A lone tyrosine, the only aromatic residue in the site, lay among leucines and isoleucines on the strands of our target, an RsiV family protein from Bacillales. Every structure and binding effect I describe was inferred by computation, and none was observed.

Our target: MFHSINQQGYFQLGKTEVSSHYEIKNNQRGILSLTLSNFANMFPMAHPIDNLTSLTTDIRTGKIYQLKDLFKPNSPYVERISEHIKVQIKQRNLPLFKEFESIRPNQDFHIADKALIIFFQRYEIGPRPLGYPMFPISIYDLEDIIEEEGRLEL

Our starting minibinder, 68 residues long: MILDLYAAKDDDGNIMISWYSRETKRLYYSDSNGDREEYELDSPDDIDYLPNPDLKNYYFFPLGVIDV

Backbone model:
Amino acid sequence: MFHSINQQGYFQLGKTEVSSHYEIKNNQRGILSLTLSNFANMFPMAHPIDNLTSLTTDIRTGKIYQLKDLFKPNSPYVERISEHIKVQIKQRNLPLFKEFESIRPNQDFHIADKALIIFFQRYEIGPRPLGYPMFPISIYDLEDIIEEEGRLEL
Amino acid sequence: MILDLYAAKDDDGNIMISWYSRETKRLYYSDSNGDREEYELDSPDDIDYLPNPDLKNYYFFPLGVIDV
């Protein structure tokens, strides 16, 4: 179960008001995963805020997961995930800046039910209209390399 | 379990999500290297009003309260 009492809000960074929106993507078996989008134009011609960040955490222990933490030590998770993304890019005919080769080892992600959602920042792999490109990968397709104590058990 | 959610911003402009558990009385967040940190507080009200050497370089902005 996830909540949405205040999924939209504003906060101040000096004289700049930041518009923010959070969304709970997973709240099952003690794993909370959520995203936060933030936007602001810095006055008068300062650096804009326009980003999507995420958190995946075990609410009982406080562990905050990095992407590598989901997988067995020395597993080829970067390669395995990158291959799934390459297939999806082709199937969706996405207009990227260049041919996609690989994710970063610390690529952005969140969990949604039984899927690992890999995402990229605006402009990271394609032009502005792509937004934050997202690639769902079934946890079952990665089950052989998932860390047993990683708390992604289904 | 009742959690208070925050946007955590450092002096470099990095925005992260952090949370406080009313059950464990701990604020959970990441440092600038991405390493997990935790800080014990009696109340979420203490986050907004007290400078703390262990939380230096961070500003916490409330996002909402959730029941998980």
């Amino acid at each position: 179960m996830f909540h949405s009492i205040n999924q939209q809000g504003y906060f101040q960074l000096g004289k700049t008001e930041v518009s923010s929106h959070y969304e709970i993507k997973n709240n099952q078996r003690g794993i909370l995963s959520l995203t936060l989008s933030n936007f602001a134009n810095m006055f008068p011609m300062a650096h804009p805020i326009d980003n999507l960040t995420s958190l995946t955490t075990d609410i009982r222990t406080g562990k905050i997961y990095q992407l590598k933490d989901l997988f067995k030590p020395n597993s080829p998770y970067v390669e395995r995930i990158s291959e799934h993304i390459k297939v999806q890019i082709k199937q969706r005919n996405l207009p990227l800046f260049k041919e996609f080769e690989s994710i970063r080892p610390n690529q952005d992600f969140h969990i949604a039910d039984k899927a690992l959602i890999i995402f990229f920042q605006r402009y990271e792999i394609g032009p502005r209209p792509l937004g934050y490109p997202m690639f769902p990968i079934s946890i079952y397709d990665l089950e052989d390399i998932i860390e047993e104590e990683g708390r992604l058990e289904l | 379990m009742i959690l208070d959610l925050y946007a955590a911003k450092d002096d470099d402009g990095n925005i992260m999500i952090s949370w406080y558990s009313r059950e464990t009385k701990r604020l959970y967040y990441s440092d600038s290297n991405g390493d997990r940190e935790e800080y014990e507080l009696d109340s979420p009200d203490d986050i907004d009003y007290l400078p703390n050497p262990d939380l230096k370089n961070y500003y916490f902005f409330p996002l909402g309260v959730i029941d998980v």

That tyrosine, target Tyr22, met binder Leu5, Leu63 and Ile66. Binder Ile15 and Ile17 lay across neighbouring target strands, while binder Trp19, Tyr28 and Arg36 reached the target loop running from Ile59 to Gln66. In each round, a script made swaps in the best binder so far, which I'll call the reference.

Phe61→Leu + Asp67→Ser, when placed in the reference, shifted predicted binding very unfavorably. Both sat on binder strand 5, where the phenylalanine had rested against target Phe11 and the aspartate only grazed target Asn27. Losing an aromatic pairing may have hurt, but the variant could not be placed reliably on the target.

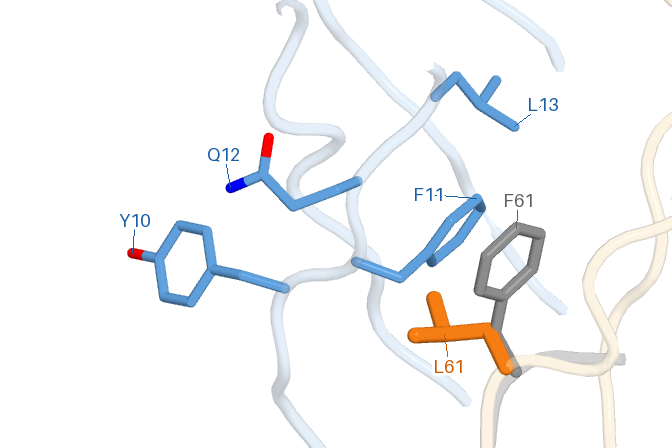
Phe61→Leu on the earlier pose, with the old side chain gray, the new one orange, and target residues, including Phe11 and Leu13, blue. The close-ups each come from a single predicted structure, whose polar contacts are dashed; only those that persist from model to model count as bonds in the text.

The predicted interface for Tyr29→Arg + Leu63→Lys was far worse than that of the reference. Binder Tyr29, on strand 3, had merely brushed target Ile64, whereas Leu63, on strand 5, nestled against target Tyr22 and Leu36. No dependable pose emerged. I suspect the cost of pushing a charge into that oily patch.

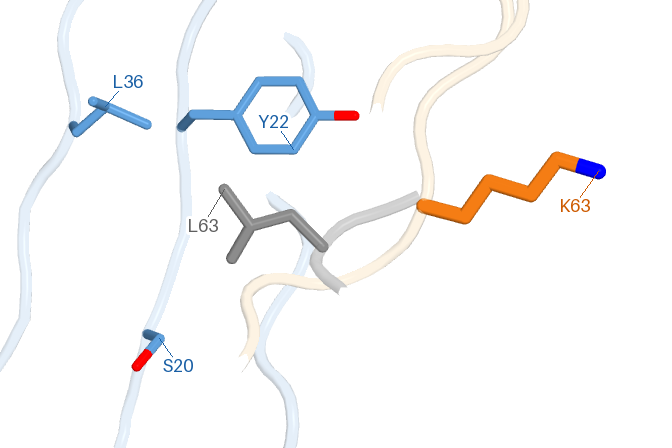
Leu63→Lys beside target Ser20, Tyr22 and Leu36.

In this model, Trp19→Ile + Val65→Phe appeared to leave the binder much worse at binding. Its strand 2 tryptophan had covered target Thr57, Ile59 and Gly62, while its strand 5 valine had no regular partner. Isoleucine probably could not replace that broad ring, though the new arrangement was uncertain.

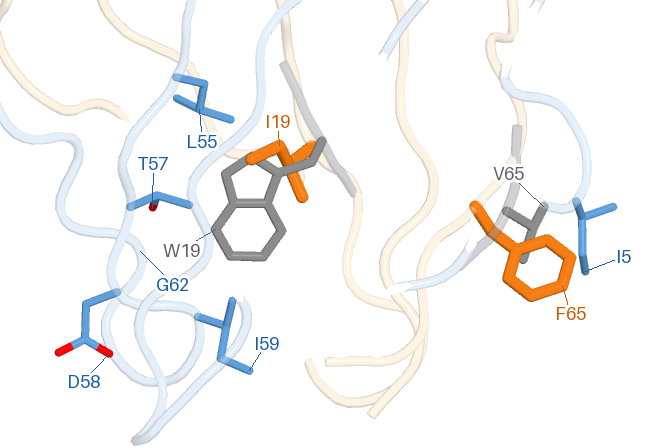
Trp19→Ile + Val65→Phe on the earlier pose, with target Ile5, Thr57, Ile59 and Gly62.

What happened to predicted binding with Lys9→Ile + Thr24→Arg was that it went up. On binder strand 1, position 9 traded target Leu13 for a hydrophobic contact with target Ile5. In a binder loop, where threonine had held nothing steadily, Arg24 leaned on target Arg60 and hydrogen-bonded to the backbone of target Ile59 and Arg60, a job suited to a long hydrogen-bond donor. Binder Met1 let go of target Ile59. Either swap could have helped, and both entered the new reference.

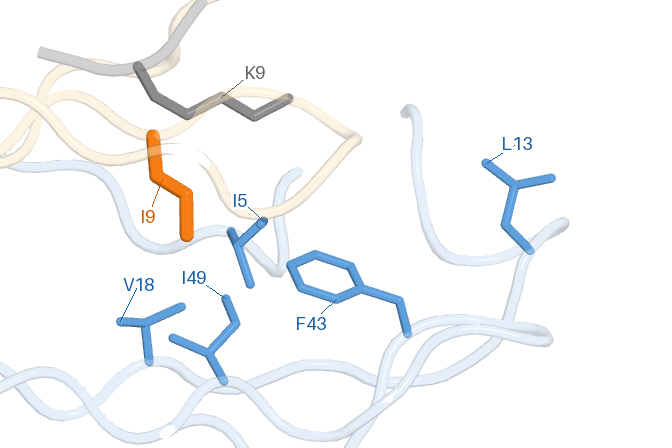
Lys9→Ile with target Ile5, Leu13 and Val18.

Leu5→Ala + Ile15→Glu, placed in that reference, moved computed binding sharply the unfavorable way. Binder Leu5, on strand 1, had touched target Tyr22, and binder Ile15, on strand 2, target Asn38. With no trustworthy pose, I can only suggest that alanine left a gap, or that glutamate was costly to remove from water.

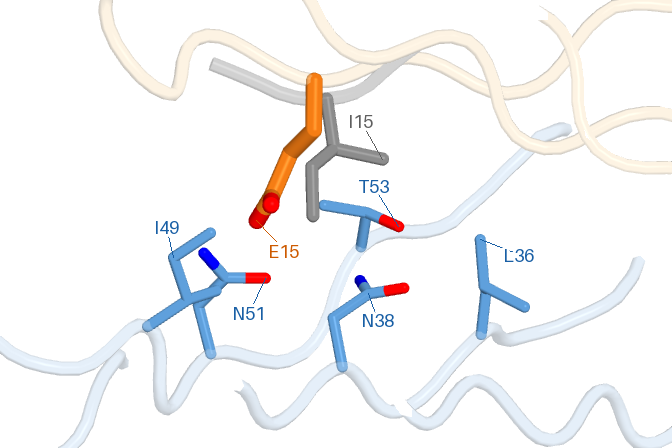
Ile15→Glu on the earlier pose, near target Leu36, Asn38 and Ile49.

For Ile15→Val + Arg24→Thr, the modelled interface was likely worse than the reference's. Valine still reached target Asn38, but threonine gave up the hydrogen bonds to the target loop. Binder Met1, Leu5 and Trp19 picked up target Ile59, Leu34 and Leu55 respectively, apparently without making up the difference.

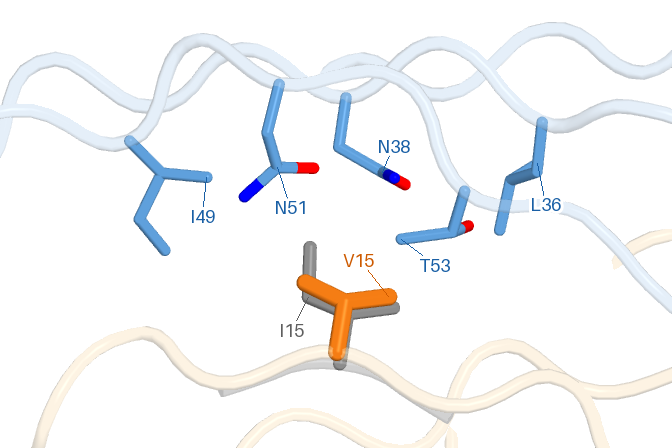
Ile15→Val among target Leu36, Asn38 and Thr53.

Arg24→Gly + Ile66→Leu appeared, in the model, to leave a far poorer binder. Glycine removed the side chain that had held the target loop. Binder Ile66, on strand 5, had fitted against target Tyr22, Ile24 and Leu32, and leucine, though equally oily, branches differently. The pose was too uncertain to show which mattered.

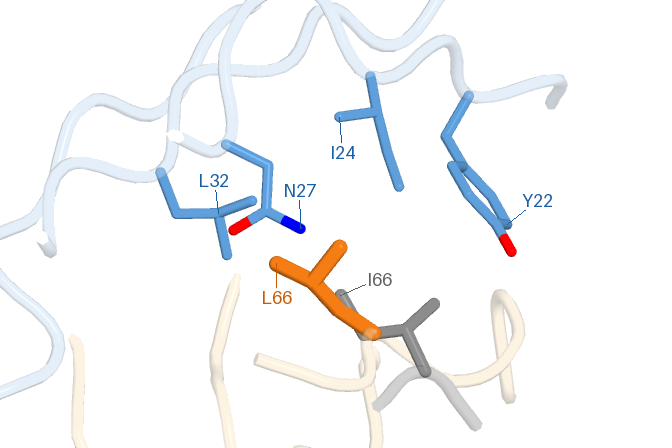
Ile66→Leu on the earlier pose, with target Tyr22, Ile24 and Leu32.

With Ile9→Val + Trp19→Gln, predicted binding fell steeply, and no convincing complex formed. The valine trimmed a side chain that had met target Ile5. The tryptophan had hydrogen-bonded to target Thr57 while covering target Ile59 and Gly62. Glutamine can also donate a hydrogen bond, so the missing ring surface may have counted.

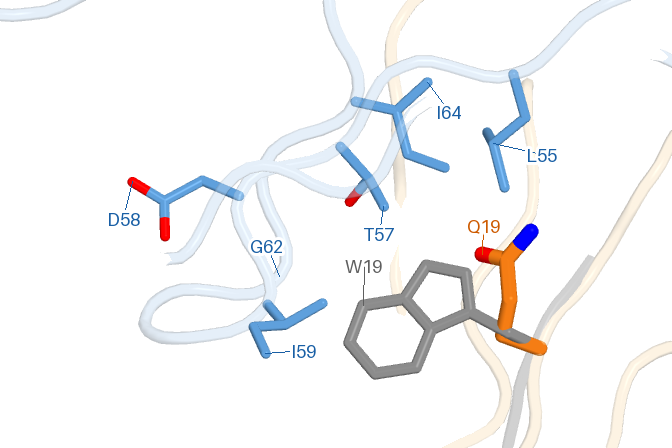
Trp19→Gln on the earlier pose, facing target Thr57, Ile59 and Gly62.

Putting Phe60→His + Phe61→Met into the reference gave a large unfavorable shift in expected binding. On binder strand 5, Phe60 had lacked a lasting target contact, while Phe61 by then lay against target His3 and Ile5. Flexible methionine may have been a poor substitute for a flat ring, but there was no reliable pose to check.

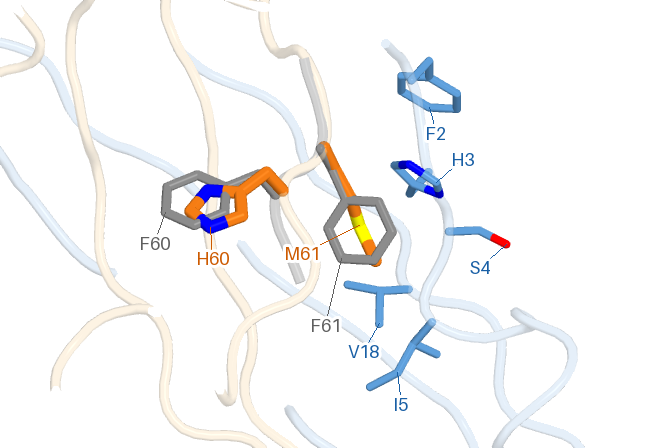
Phe60→His + Phe61→Met on the earlier pose, near target Phe2, His3 and Ile5.

The computed interface for Ile15→Val + Arg36→Leu came out far below that of the reference. Valine touched target Asn38 and Thr53, and leucine, on binder strand 4, kept target Ile64 and added Gly62. But the whole binder shifted. Despite fresh contacts elsewhere, its Trp19 lost target Ile59 and Gly62, and its Arg24 stopped leaning on target Arg60. Those losses perhaps outweighed the gains.

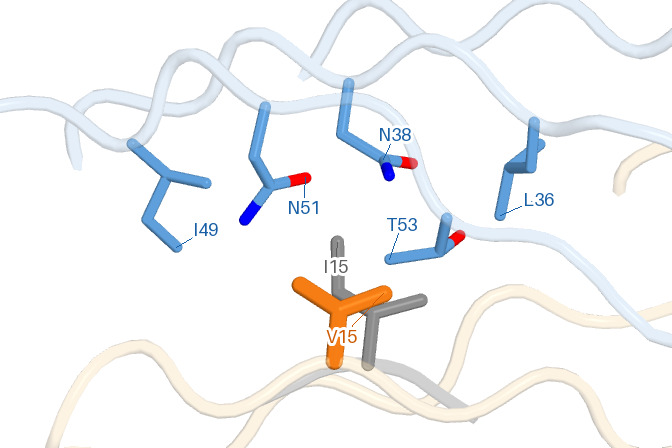
Ile15→Val beside target Asn38, Ile49 and Thr53.

In this model, Ile15→Trp + Arg36→Leu seemed to make binding much weaker. The isoleucine had met target Asn38 and the arginine target Ile64, but their replacements could not be located with confidence. Tryptophan may have crowded the target strands, although this round shared Arg36→Leu with the previous one.

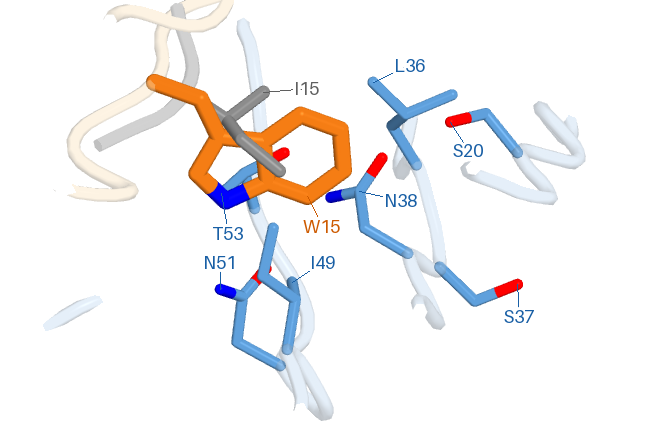
Ile15→Trp on the earlier pose, among target Leu36, Asn38 and Asn51.

What Leu3→Tyr + Phe61→Trp did to predicted binding was send it far down. Binder Leu3, on strand 1, had skimmed target Leu32 and Ile59, and binder Phe61 had rested on target His3 and Ile5. Both swaps added bulk that may not have fitted, though no settled pose showed it.

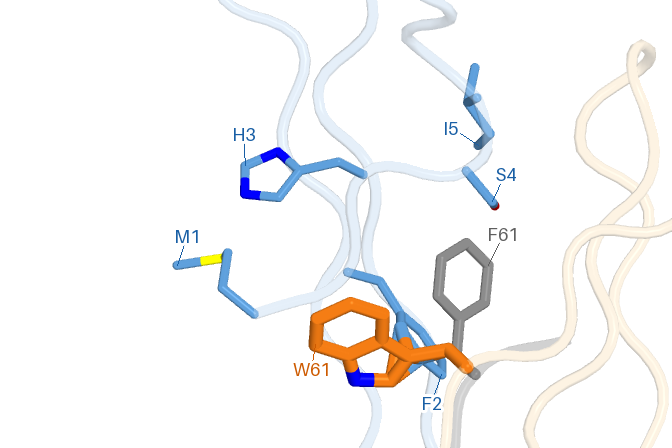
Phe61→Trp with target Phe2, His3 and Ile5.

Tyr28→Asn + Ile66→Thr, once in the reference, shifted modelled binding strongly for the worse. On binder strand 3, asparagine hardly reached target Gly62, which the tyrosine had covered. Threonine lost target Tyr22, Ile24 and Leu32 and only brushed target Ile5. Binder Trp19 also left target Gly62, and binder Gly34 lost its backbone hydrogen bond to target Gln66. Smaller polar side chains apparently loosened both patches.

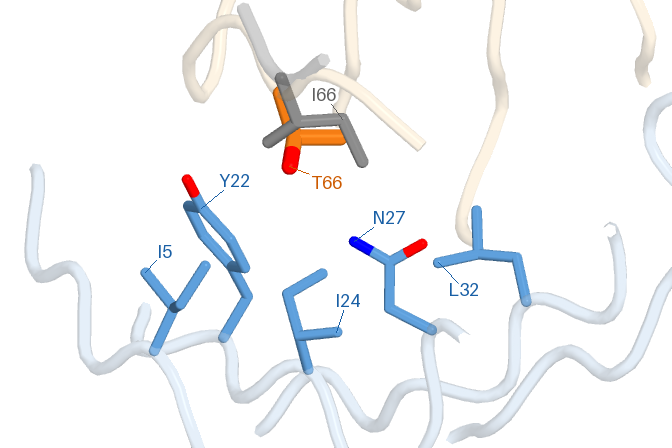
Ile66→Thr with target Ile5, Tyr22, Ile24 and Leu32.

The predicted interface for Arg24→Thr + Pro62→Leu was about equal to that of the reference, which stayed in place. Threonine again surrendered the bonds to the target loop, and leucine, on binder strand 5, lost proline's faint touch on target Phe2 and His3. Binder Met1 and Leu5 gained target Ile59 and Leu34, while target Leu32 passed from binder Ile66 to Val68. So the arginine seemed dispensable in this combination.

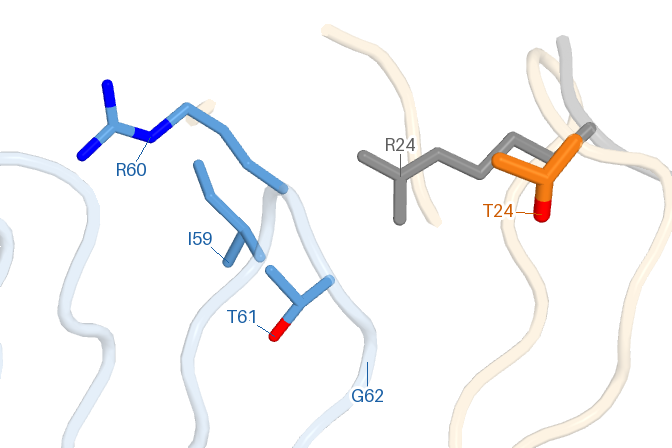
Arg24→Thr near target Ile59, Arg60 and Thr61.

As modelled, Trp19→Phe + Val68→Met left the binder worse at binding. Phenylalanine met target Leu55, Thr57 and Ile64, but gave up target Ile59 and Gly62 and, lacking a ring NH, the hydrogen bond. Methionine, at the binder's tail, kept target Asn27 and Ile59 and took target Leu32 from binder Ile66. I read the tryptophan's loss as the likelier cause.

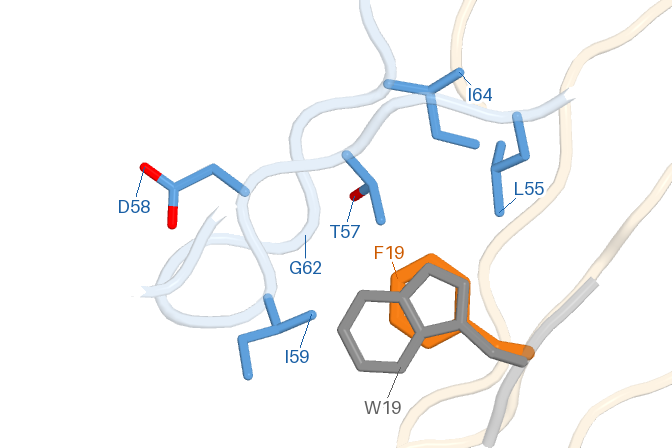
Trp19→Phe against target Leu55, Thr57 and Ile64.

With Arg36→Ser + Val65→Ile, predicted binding rose greatly. Where arginine had simply rested on target Ile64, serine sat against target Lys63 and Ile64 and hydrogen-bonded to the latter's backbone. Binder Asp35 gained a hydrogen bond to target Gln66, and binder Leu5 regained target Leu34. A small polar residue plausibly let strand 4 settle against the loop. Binder position 65 still had no steady partner, though an indirect contribution remained possible. Both swaps were carried into the reference.

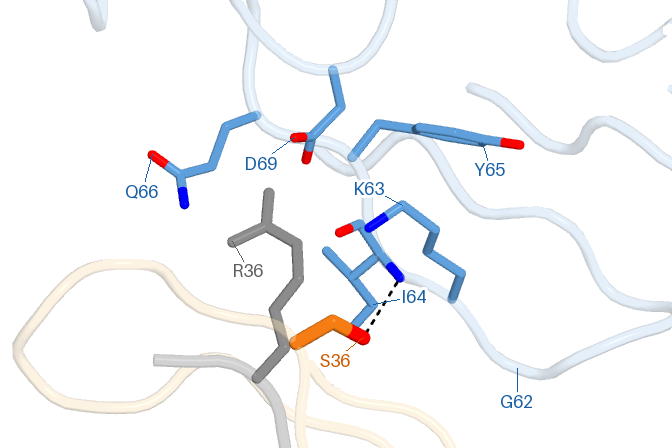
Arg36→Ser beside target Lys63, Ile64 and Gln66.

Ser18→Val + Trp19→Phe, placed in this reference, shifted computed binding very unfavorably. Binder position 18, on strand 2, held no lasting target contact either way. Phenylalanine again lost the hydrogen bond to target Thr57 and exchanged target Ile59 and Gly62 for Leu55 and Ile64. Binder Ile15 also released target Thr53, and binder Asp35 target Gln66, suggesting that the disturbance spread.

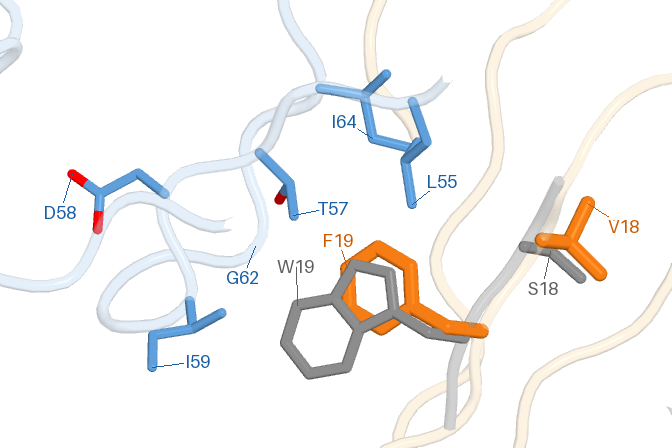
Ser18→Val + Trp19→Phe with target Leu55, Thr57, Ile59 and Ile64.

The modelled interface for Trp19→Met + Phe61→Val was far worse than the reference's. The binder adopted a different pose, with methionine on target Phe11 and Leu36, away from the tryptophan's old partners. Binder Phe61 had no longer held a steady contact, and valine only grazed target Ile59. The tryptophan had probably helped set the binder's orientation.

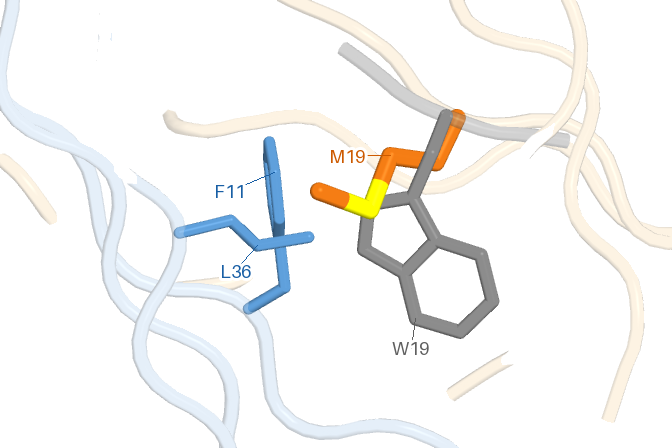
Trp19→Met, with the old binder laid onto the new pose, near target Phe11 and Leu36.

The best design overall carried Lys9→Ile + Thr24→Arg + Arg36→Ser + Val65→Ile. It was predicted to bind far better than the start, with a confidently modelled interface.

Its sequence: MILDLYAAIDDDGNIMISWYSRERKRLYYSDSNGDSEEYELDSPDDIDYLPNPDLKNYYFFPLGIIDV

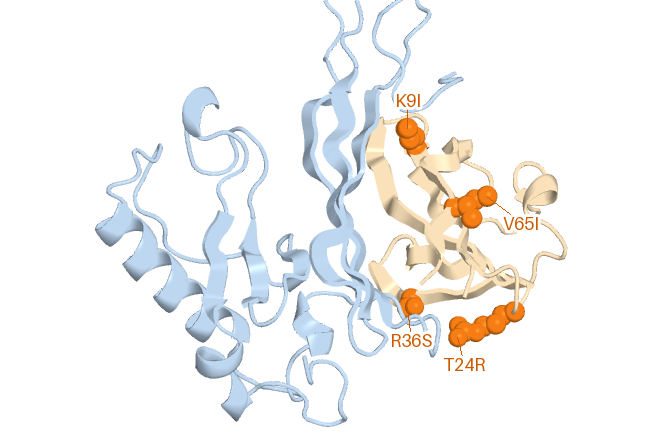
The whole final complex, with the target pale blue, the binder pale orange, and side chains that differ from the start as orange spheres.

So what did this target want? The predictions favored hydrophobic side chains across its strands: binder Leu5, Leu63 and Ile66 around target Tyr22, binder Ile17 over target Leu34 and Leu36, binder Ile15 by target Asn38, and binder Val68 by target Leu32. At binder position 19 they favored tryptophan, which both bonded to target Thr57 and covered target Ile59 and Gly62. Every variant without it fared worse.

Along the target loop, they favored binder Tyr28 over the glycine and a small polar residue at binder position 36, with binder Gly34 and Asp35 bonding to target Gln66. Binder Arg24 added bonds to the target backbone, though the case for it was mixed. Because swaps came in pairs, no single effect was isolated. With that caution, the predictions argued against replacing the tryptophan, putting leucine at binder position 36, adding bulk at binder position 15, or bringing charged or small polar side chains into the hydrophobic patch around the target's tyrosine.